# Two Helices on a Charged and Greasy Surface: A Minibinder for UPF0102 Protein A3A24_02430

The residue that gives this site its character is a glutamate on a target helix. It offers a negative charge in the middle of a surface that is otherwise a mix of nonpolar side chains, small polar groups and a few arginines. The target is UPF0102 protein A3A24_02430 from Candidatus Buchananbacteria.

Target sequence: MINKNTGRLGENMAAEYLRTNGYHILRRNYHVRGGEIDIIAKQNQTLVFIEVKTRRQNAGGYPEEAVTPKKLKRMDLAIQNYLMQKRQPPKEMRIDVISIELDKLPLPRIHHLKNITLEQTCSF

That glutamate is E16. Around it on the target's helices lie L9, N12, M13, Y17 and T20, with R8 and R19 close by. A loop carrying P106, L107 and P108 supplies a second, more nonpolar patch.

The binder is a 67-residue helical minibinder.

Starting design: MDAEEFKKFLEIIIKEAKEKGKSADHPILIYYNFLRREWKDDPEKQKVLKEIEEILREEGFEHLVGR

Computed backbone of the complex, before any changes:
């Protein structure tokens, strides 16, 4: 397998994780000018925007480095675009990270970091 | 990946679930269904998948097979 399929494999694993955990996937690979979201899903009444990160080792996996402020701004742009197309605002929404670790084990390890939005109310 | 590698990975999943006081069913189902989807069109991997299903039956997870 060539390395450029690593991101697709990781996103597929994240999708299966979400499905098995009761999420309903609404969109994958949502792109707008200047922004993108890997997976948009719904858990009960909560709209969940998911960044999927795929890496080969556990090096530097601190939670505060999972999504940079620059990435959050790009996600926020895409989130706003997505919400403008909805007739009803969501009751709740959050940003999650799903980290897929590709190591020497036969299957990737999955880590789900929920609600990583730091300060959406603090006008970045 | 072969069936022996899956069995070792399965043991890790079971241990982690036990440490959290939770059933191993959900994490096992995630990986099993991932493999079913990724390997559905690969005849060589379908043979490995059948061996994995036997491991699931032997380890007490027969209720997950084909689900």
């Amino acid at each position: 397998m060539i390395n450029k399929n690593t991101g697709r494999l990781g996103e597929n694993m994240a999708a299966e994780y979400l499905r098995t955990n009761g999420y309903h996937i609404l969109r994958r690979n949502y792109h707008v000018r200047g922004g993108e979201i890997d997976i948009i899903a719904k858990q009960n009444q909560t709209l969940v925007f998911i960044e999927v990160k795929t890496r080969r080792q556990n090096a530097g996996g601190y939670p505060e480095e999972a999504v940079t402020p620059k990435k959050l701004k790009r996600m926020d742009l895409a989130i706003q675009n997505y919400l403008m197309q909805k007739r009803q605002p969501p009751k709740e929404m959050r940003i999650d990270v799903i980290s897929i670790e590709l190591d020497k084990l036969p299957l990737p390890r999955i880590h789900h970091l929920k609600n990583i939005t730091l300060e959406q109310t603090c006008s970045f | 990946m072969d069936a022996e590698e899956f069995k070792k990975f399965l043991e890790i999943i079971i241990k982690e679930a036990k440490e959290k006081g939770k059933s191993a069913d959900h994490p096992i189902l995630i990986y099993y269904n991932f493999l079913r989807r990724e390997w559905k069109d690969d005849p060589e991997k379908q043979k490995v998948l059948k061996e994995i299903e036997e491991i699931l039956r032997e380890e007490g997870f027969e209720h997950l097979v084909g689900r």

In the starting model, helix 2 of the binder did most of the work. Its F34 lay against target L9, N12, M13 and E16, its R37 formed a salt bridge with E16, and its Y31 met M13 and L107. Helix 1 contributed F9, against L105 and L107. Every structure and every verdict below is a computed estimate of interface quality; none has been tested at the bench.

## Helix 2 over target E16

The first variant combined three replacements in the binder: E to P at position 16, F to H at position 34 and E to D at position 38. Predicted affinity for the target was reduced. In the reference, F34 covered target L9, N12, M13 and E16, and E38 hydrogen-bonded to N12, while binder E16, on helix 1, had no lasting contact. The variant's pose was too uncertain to show what replaced these contacts. Histidine is smaller and more polar than phenylalanine, which may have suited the nonpolar part of this patch less well, but the three changes cannot be separated. The reference stayed as it was.

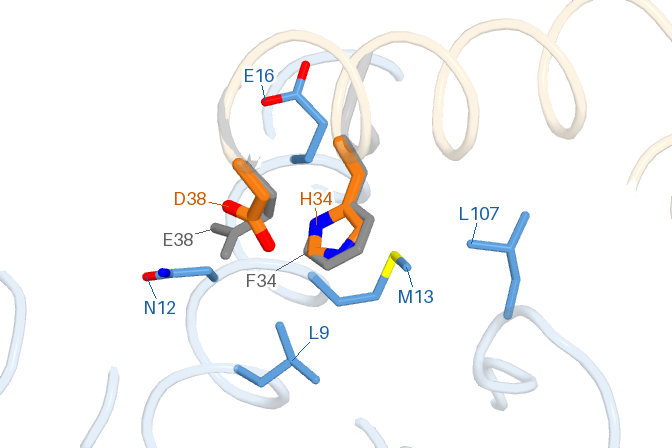
Close-up of F34H and E38D laid onto the earlier design's pose, with the old side chains gray, the new ones orange and target residues L9, N12, M13, E16 and L107 blue. The close-ups each come from a single predicted structure, whose polar contacts are dashed; the discussion ignores those that don't recur across predictions.

The next variant carried S to P at position 23, in the loop before helix 2, with Y to L at position 31 and F to Y at position 34. In terms of binding, it was predicted to be a step backward from the reference, which was kept. S23 had touched nothing consistently, whereas Y31 had rested on target M13 and L107, and F34 on its usual four residues. No reliable placement emerged for the new side chains. Tyrosine keeps the ring at position 34 but adds a polar hydroxyl, a possible cost on a largely nonpolar contact; the change at position 31 could equally be to blame.

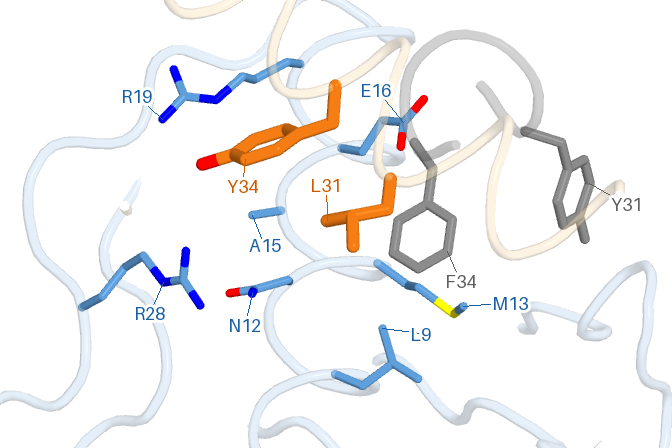
Close-up of F34Y and Y31L, with target residues L9, N12, M13, A15, E16, R19 and R28 drawn.

Position 34 changed again in a variant pairing F to V there with L to F at position 35, its neighbor on helix 2. The overall complex was predicted to be more loosely bound, and neither replacement was carried forward. L35 had made no steady contact with the target, so the known loss was F34's cover over L9, N12, M13 and E16. Valine is nonpolar but much smaller than phenylalanine, and probably fills less of that surface. The new phenylalanine at position 35 may also have contributed.

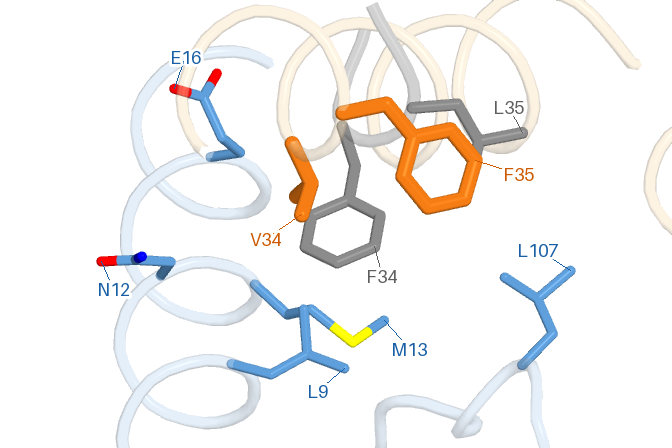
Close-up of F34V and L35F, with target residues L9, N12, M13, E16 and L107 drawn.

Another variant brought together E to K at position 11 on helix 1, and A to P at position 24 and N to R at position 33 on helix 2. The model expected the target to be held much more tightly, and all three replacements entered the reference. Positions 11 and 24 had no steady target contact before or after. At position 33, asparagine had packed against target E16; arginine kept that contact and added a hydrogen bond to T20. A long, positively charged side chain plausibly suits a site beside a glutamate, though this variant alone could not assign the gain.

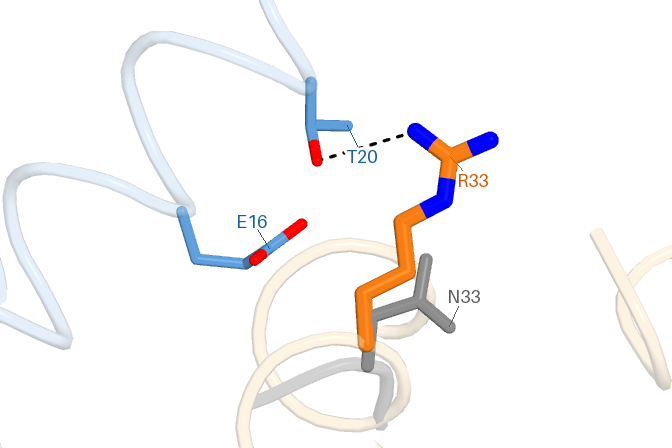
Close-up of N33R, with target residues E16 and T20 drawn.

## Helix 1 at the proline loop, and the charges beside it

F to A at position 9, on helix 1, was tried alone. The variant was predicted to keep about the affinity of the reference, and it was not adopted. F9 had spread over target L105, P106 and L107; A9 touched only P106. So much lost contact with so little predicted effect suggests that the large ring was contributing little here.

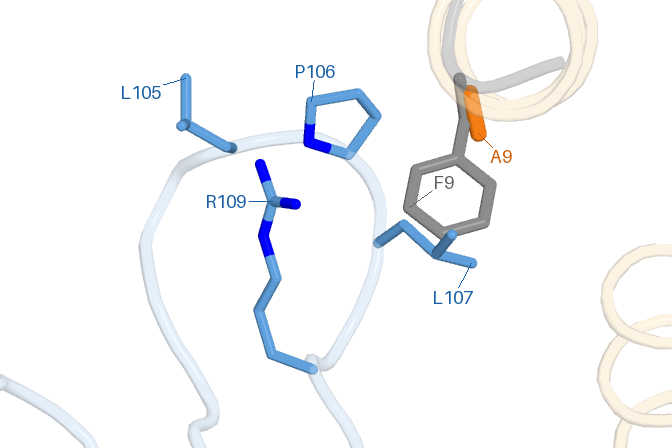
Close-up of F9A, with target residues L105, P106, L107 and R109 drawn.

The replacement of R by D at position 37, near the end of helix 2, was also made alone. Predicted affinity fell sharply, and the reference stood. R37 had formed a salt bridge with target E16 while lying close to R19, a residue of like charge. Aspartate reverses the charge, so the likeliest explanation is that attraction to E16 gave way to repulsion. The nearby R19 might have welcomed an acid, but evidently did not compensate. The variant's own contacts could not be read with confidence.

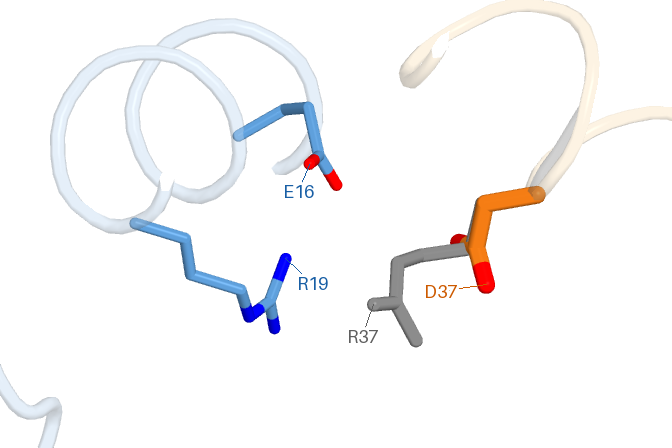
Close-up of R37D laid onto the earlier design's pose, with target residues E16 and R19 drawn.

A triple variant changed E to D at position 5 and F to L at position 9, both on helix 1, and H to E at position 26, near the start of helix 2. In terms of binding, this was predicted to be a large step backward, and the reference was retained. E5 had only grazed target P106, and F9 had covered the L105 to L107 stretch. H26 had packed against T20 and N21 and hydrogen-bonded to N21. Since position 9 had tolerated alanine, the loss of H26 is a reasonable suspect, but no more than that. The model gave no dependable view of the new contacts.

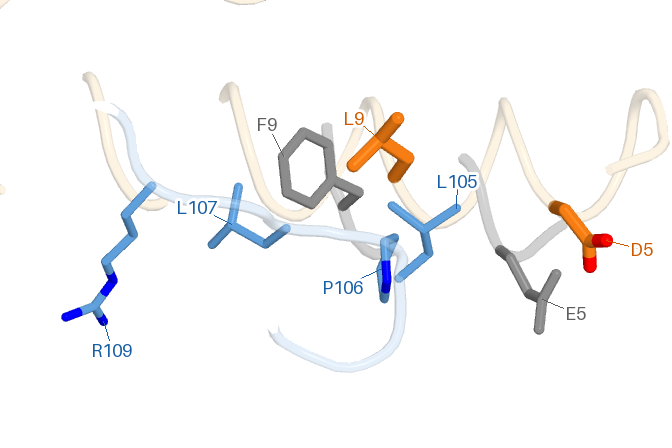
Close-up of F9L and E5D, with target residues L105, P106, L107 and R109 drawn.

## The polar and aromatic face of helix 2

R to N at position 33 restored the original residue there, leaving K11 and P24 in place. The complex was predicted to be far more loosely bound, so R33 stayed. In the reference it packed on target E16 and hydrogen-bonded to T20; the asparagine variant yielded no trustworthy pose. Asparagine is shorter and uncharged, which probably leaves E16 poorly answered. Because this was a single change, it ties much of the earlier gain to the arginine.

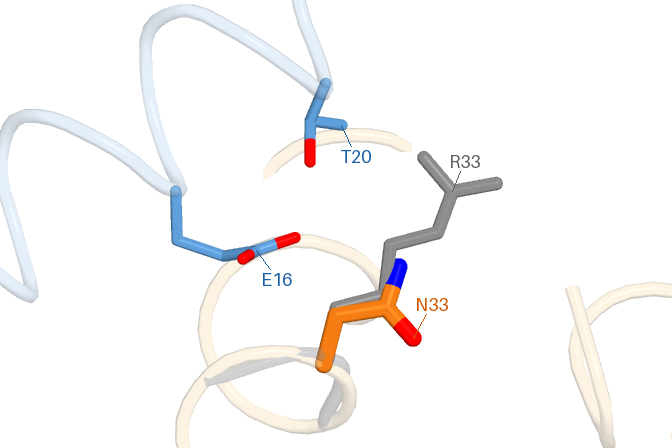
Close-up of R33N, with target residues E16 and T20 drawn.

Y to D at position 31, in the middle of helix 2, was another single replacement. With it, the target was predicted to be held much more weakly, and tyrosine was kept. Y31 had packed on target M13, L107 and P108, and its side chain had hydrogen-bonded to the backbone of P108. Aspartate has no ring and carries a charge, a poor match for such nonpolar neighbors. Its own contacts remained unresolved.

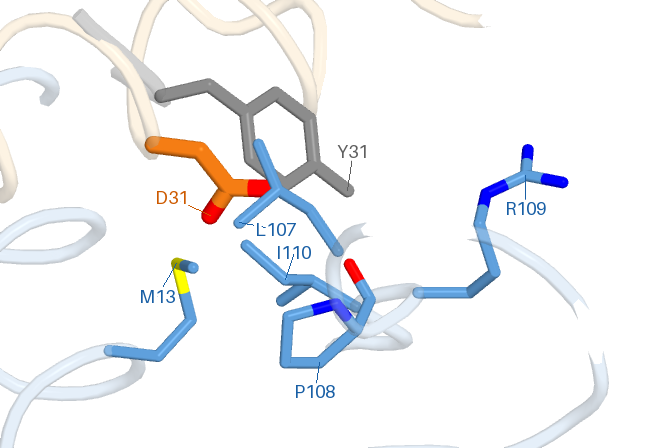
Close-up of Y31D laid onto the earlier design's pose, with target residues M13, L107, P108, R109 and I110 drawn.

The following variant joined M to Q at position 1, in the N-terminal loop, to H to N at position 26. It was predicted to lose a great deal of affinity, leaving the reference unchanged. M1 had packed on target L107, and H26 had engaged T20 and N21, with a hydrogen bond to N21. Asparagine can still hydrogen-bond but is smaller and lacks the ring, so it may cover less of T20 and N21. How much of the loss belonged to M1 is unknown.

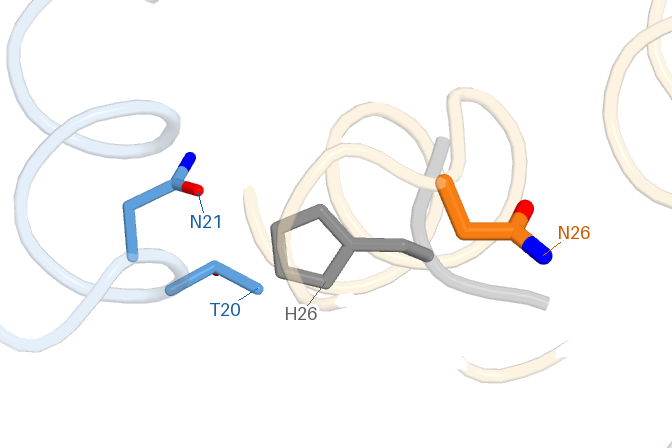
Close-up of H26N laid onto the earlier design's pose, with target residues T20 and N21 drawn.

Three replacements then came together: F to D at position 9 on helix 1, and L to Y at position 29 and I to V at position 30 on helix 2. Predicted affinity was strongly reduced, and none was adopted. F9 had covered target L105, P106 and L107, L29 had met T20, and I30 had met Y17 and T20. An acid at position 9 sits badly with nonpolar neighbors, which may be part of the answer. With no confident pose for the variant, the shares of the other two remain open.

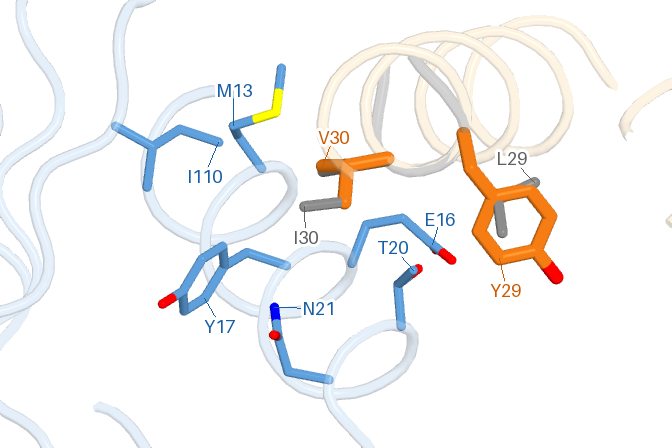
Close-up of I30V and L29Y laid onto the earlier design's pose, with target residues M13, E16, Y17, T20, N21 and I110 drawn.

## Target R109 and the neighboring loop

P to E at position 27, on helix 2, was made alone. In terms of binding, it was predicted to be an improvement over the reference, and it was carried forward. P27 had made no steady contact; E27 formed a salt bridge with target R109, and F9 now packed on R109 as well. Opposite charges offer a simple explanation for the gain.

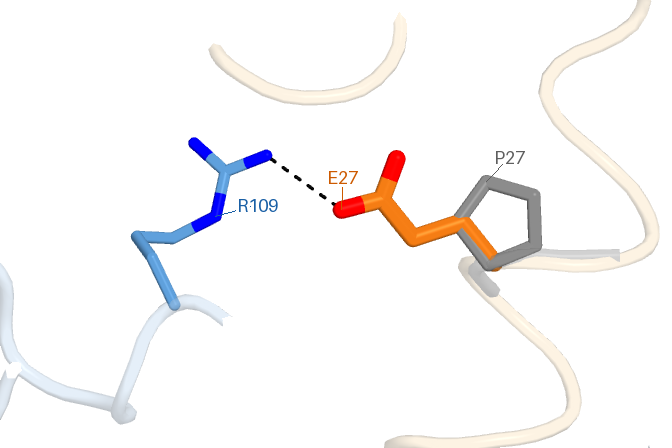
Close-up of P27E, with target residue R109 drawn.

The next variant set I to V at position 30 beside R to P at position 37, both on helix 2. The complex was predicted to be much more loosely bound, and the reference held. I30 had packed on target Y17 and T20, and R37 had paired with E16 while also packing on R19. Proline cannot supply the positive charge that E16 had enjoyed, which probably hurt, though valine's smaller size may have added to the loss. The variant's contacts could not be determined.

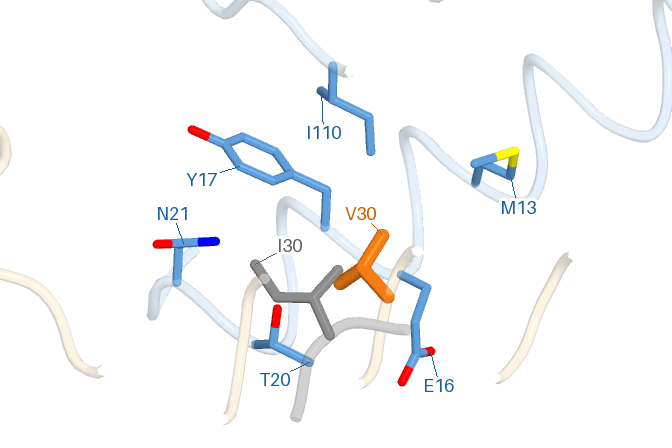
Close-up of I30V, with target residues M13, E16, Y17, T20, N21 and I110 drawn.

Two helix 1 replacements followed together: F to A at position 9 and I to V at position 13. The target was predicted to be held more tightly, and both joined the reference. F9 had covered target L105, P106, L107 and R109, while A9 kept only P106. I13 had just brushed R109; V13 packed on P106 and L107. Binder I12 gained P106, E27 gained L107 and E38 gained L9. In exchange, M1 lost L107, and the salt bridges from binder E16 and E27 to R109 disappeared. Perhaps the smaller side chains let more of the binder share the nonpolar loop, but the pair's effects cannot be divided.

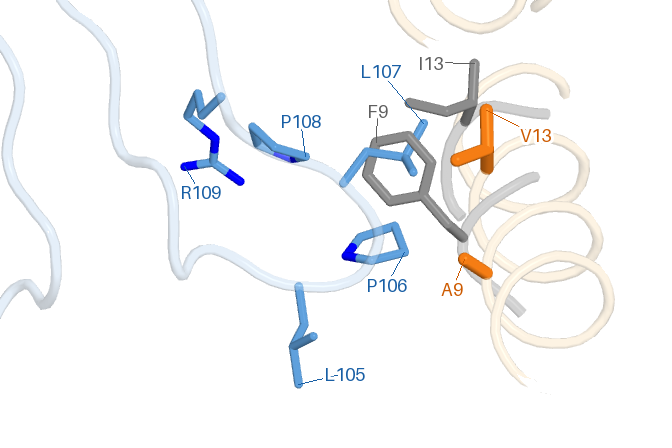
Close-up of F9A and I13V, with target residues L105, P106, L107, P108 and R109 drawn.

## Tyrosine 31 and its neighbors on helix 2

One variant replaced I with F at position 30, Y with L at position 31 and R with K at position 33. It was predicted to lose much of its affinity, and the reference was kept. F30 reached more of the target than I30 had, touching M13, E16, Y17, T20 and I110, and the side chain of H26 gained a hydrogen bond to the backbone of T20. Against that, L31 retained only a faint contact with L107, and K33 still packed on E16 but lost its hydrogen bond to T20. V13 also left P106, E27 left L107 and L29 left T20. The extra contacts of a larger ring at position 30 evidently did not offset the rest.

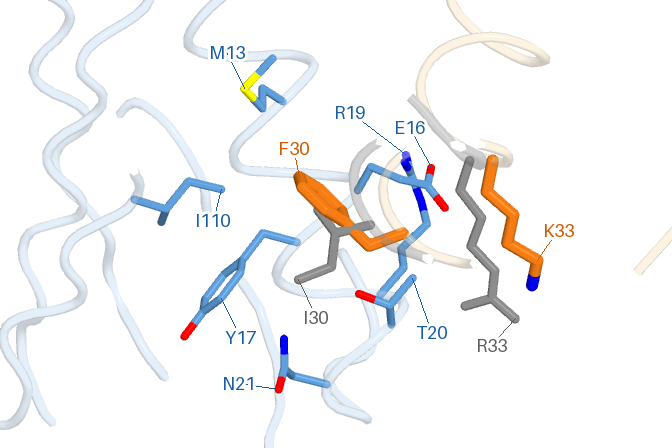
Close-up of I30F and R33K, with target residues M13, E16, Y17, R19, T20, N21 and I110 drawn.

Y to L at position 31 was then tested alone. Predicted affinity was again reduced, though by less than in the triple variant, and Y31 remained. Tyrosine had packed on target M13, L107 and P108; leucine only skimmed M13 and L107. V13 lost P106 and E27 lost L107 as well. Leucine is nonpolar but has no aromatic ring, so greasiness alone seems not to be enough here.

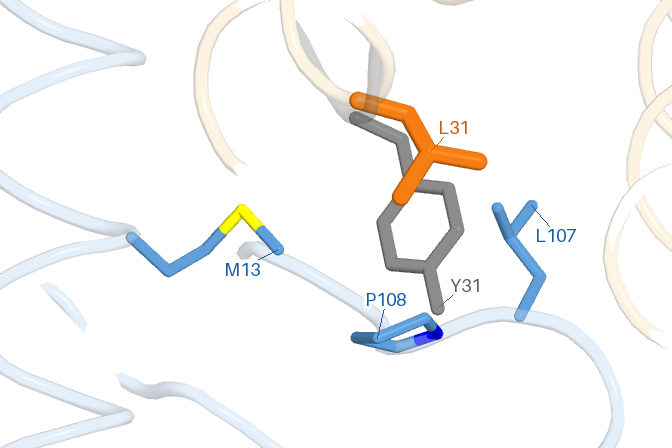
Close-up of Y31L, with target residues M13, L107 and P108 drawn.

The best design overall was therefore the reference carrying A9, K11, V13, P24, E27 and R33. It was predicted to bind far better than the starting design, with a confidently modelled interface.

Final design: MDAEEFKKALKIVIKEAKEKGKSPDHEILIYYRFLRREWKDDPEKQKVLKEIEEILREEGFEHLVGR

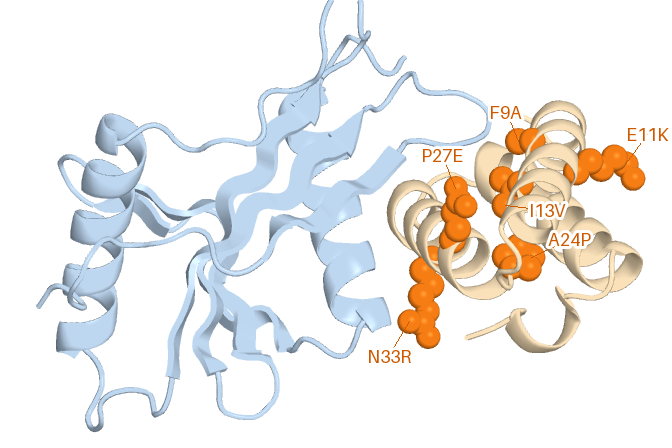
The whole final complex, with the target pale blue, the binder pale orange and the side chains that differ from the start shown as orange spheres.

## What this target wants from a binder

The predictions favor a helix that answers target E16 with positive charge. Arginine at position 37 does so through a salt bridge, and neither aspartate nor proline was a good substitute, although proline was tried only alongside another change. Arginine at position 33 packs on E16 and hydrogen-bonds to T20. Asparagine was clearly worse there, while lysine was seen only in company.

Position 31 favors tyrosine, which combines a ring for M13, L107 and P108 with a polar group. Leucine and especially aspartate weakened the prediction on their own. Position 34 appears to want phenylalanine, both large and nonpolar, over L9, N12, M13 and E16; histidine, tyrosine and valine all accompanied losses, but never as single changes. The same caution applies to H26 beside T20 and N21, and to I30 beside Y17 and T20.

Toward P106 and L107, helix 1 seems to need modest nonpolar side chains rather than bulk: alanine at position 9 cost little alone and, with valine at position 13, accompanied a gain. Glutamate at position 27 was favored over proline, even though its first partner, R109, was later exchanged for L107. The clearest things to avoid are an acid at position 31 or 37 and the loss of arginine at position 33.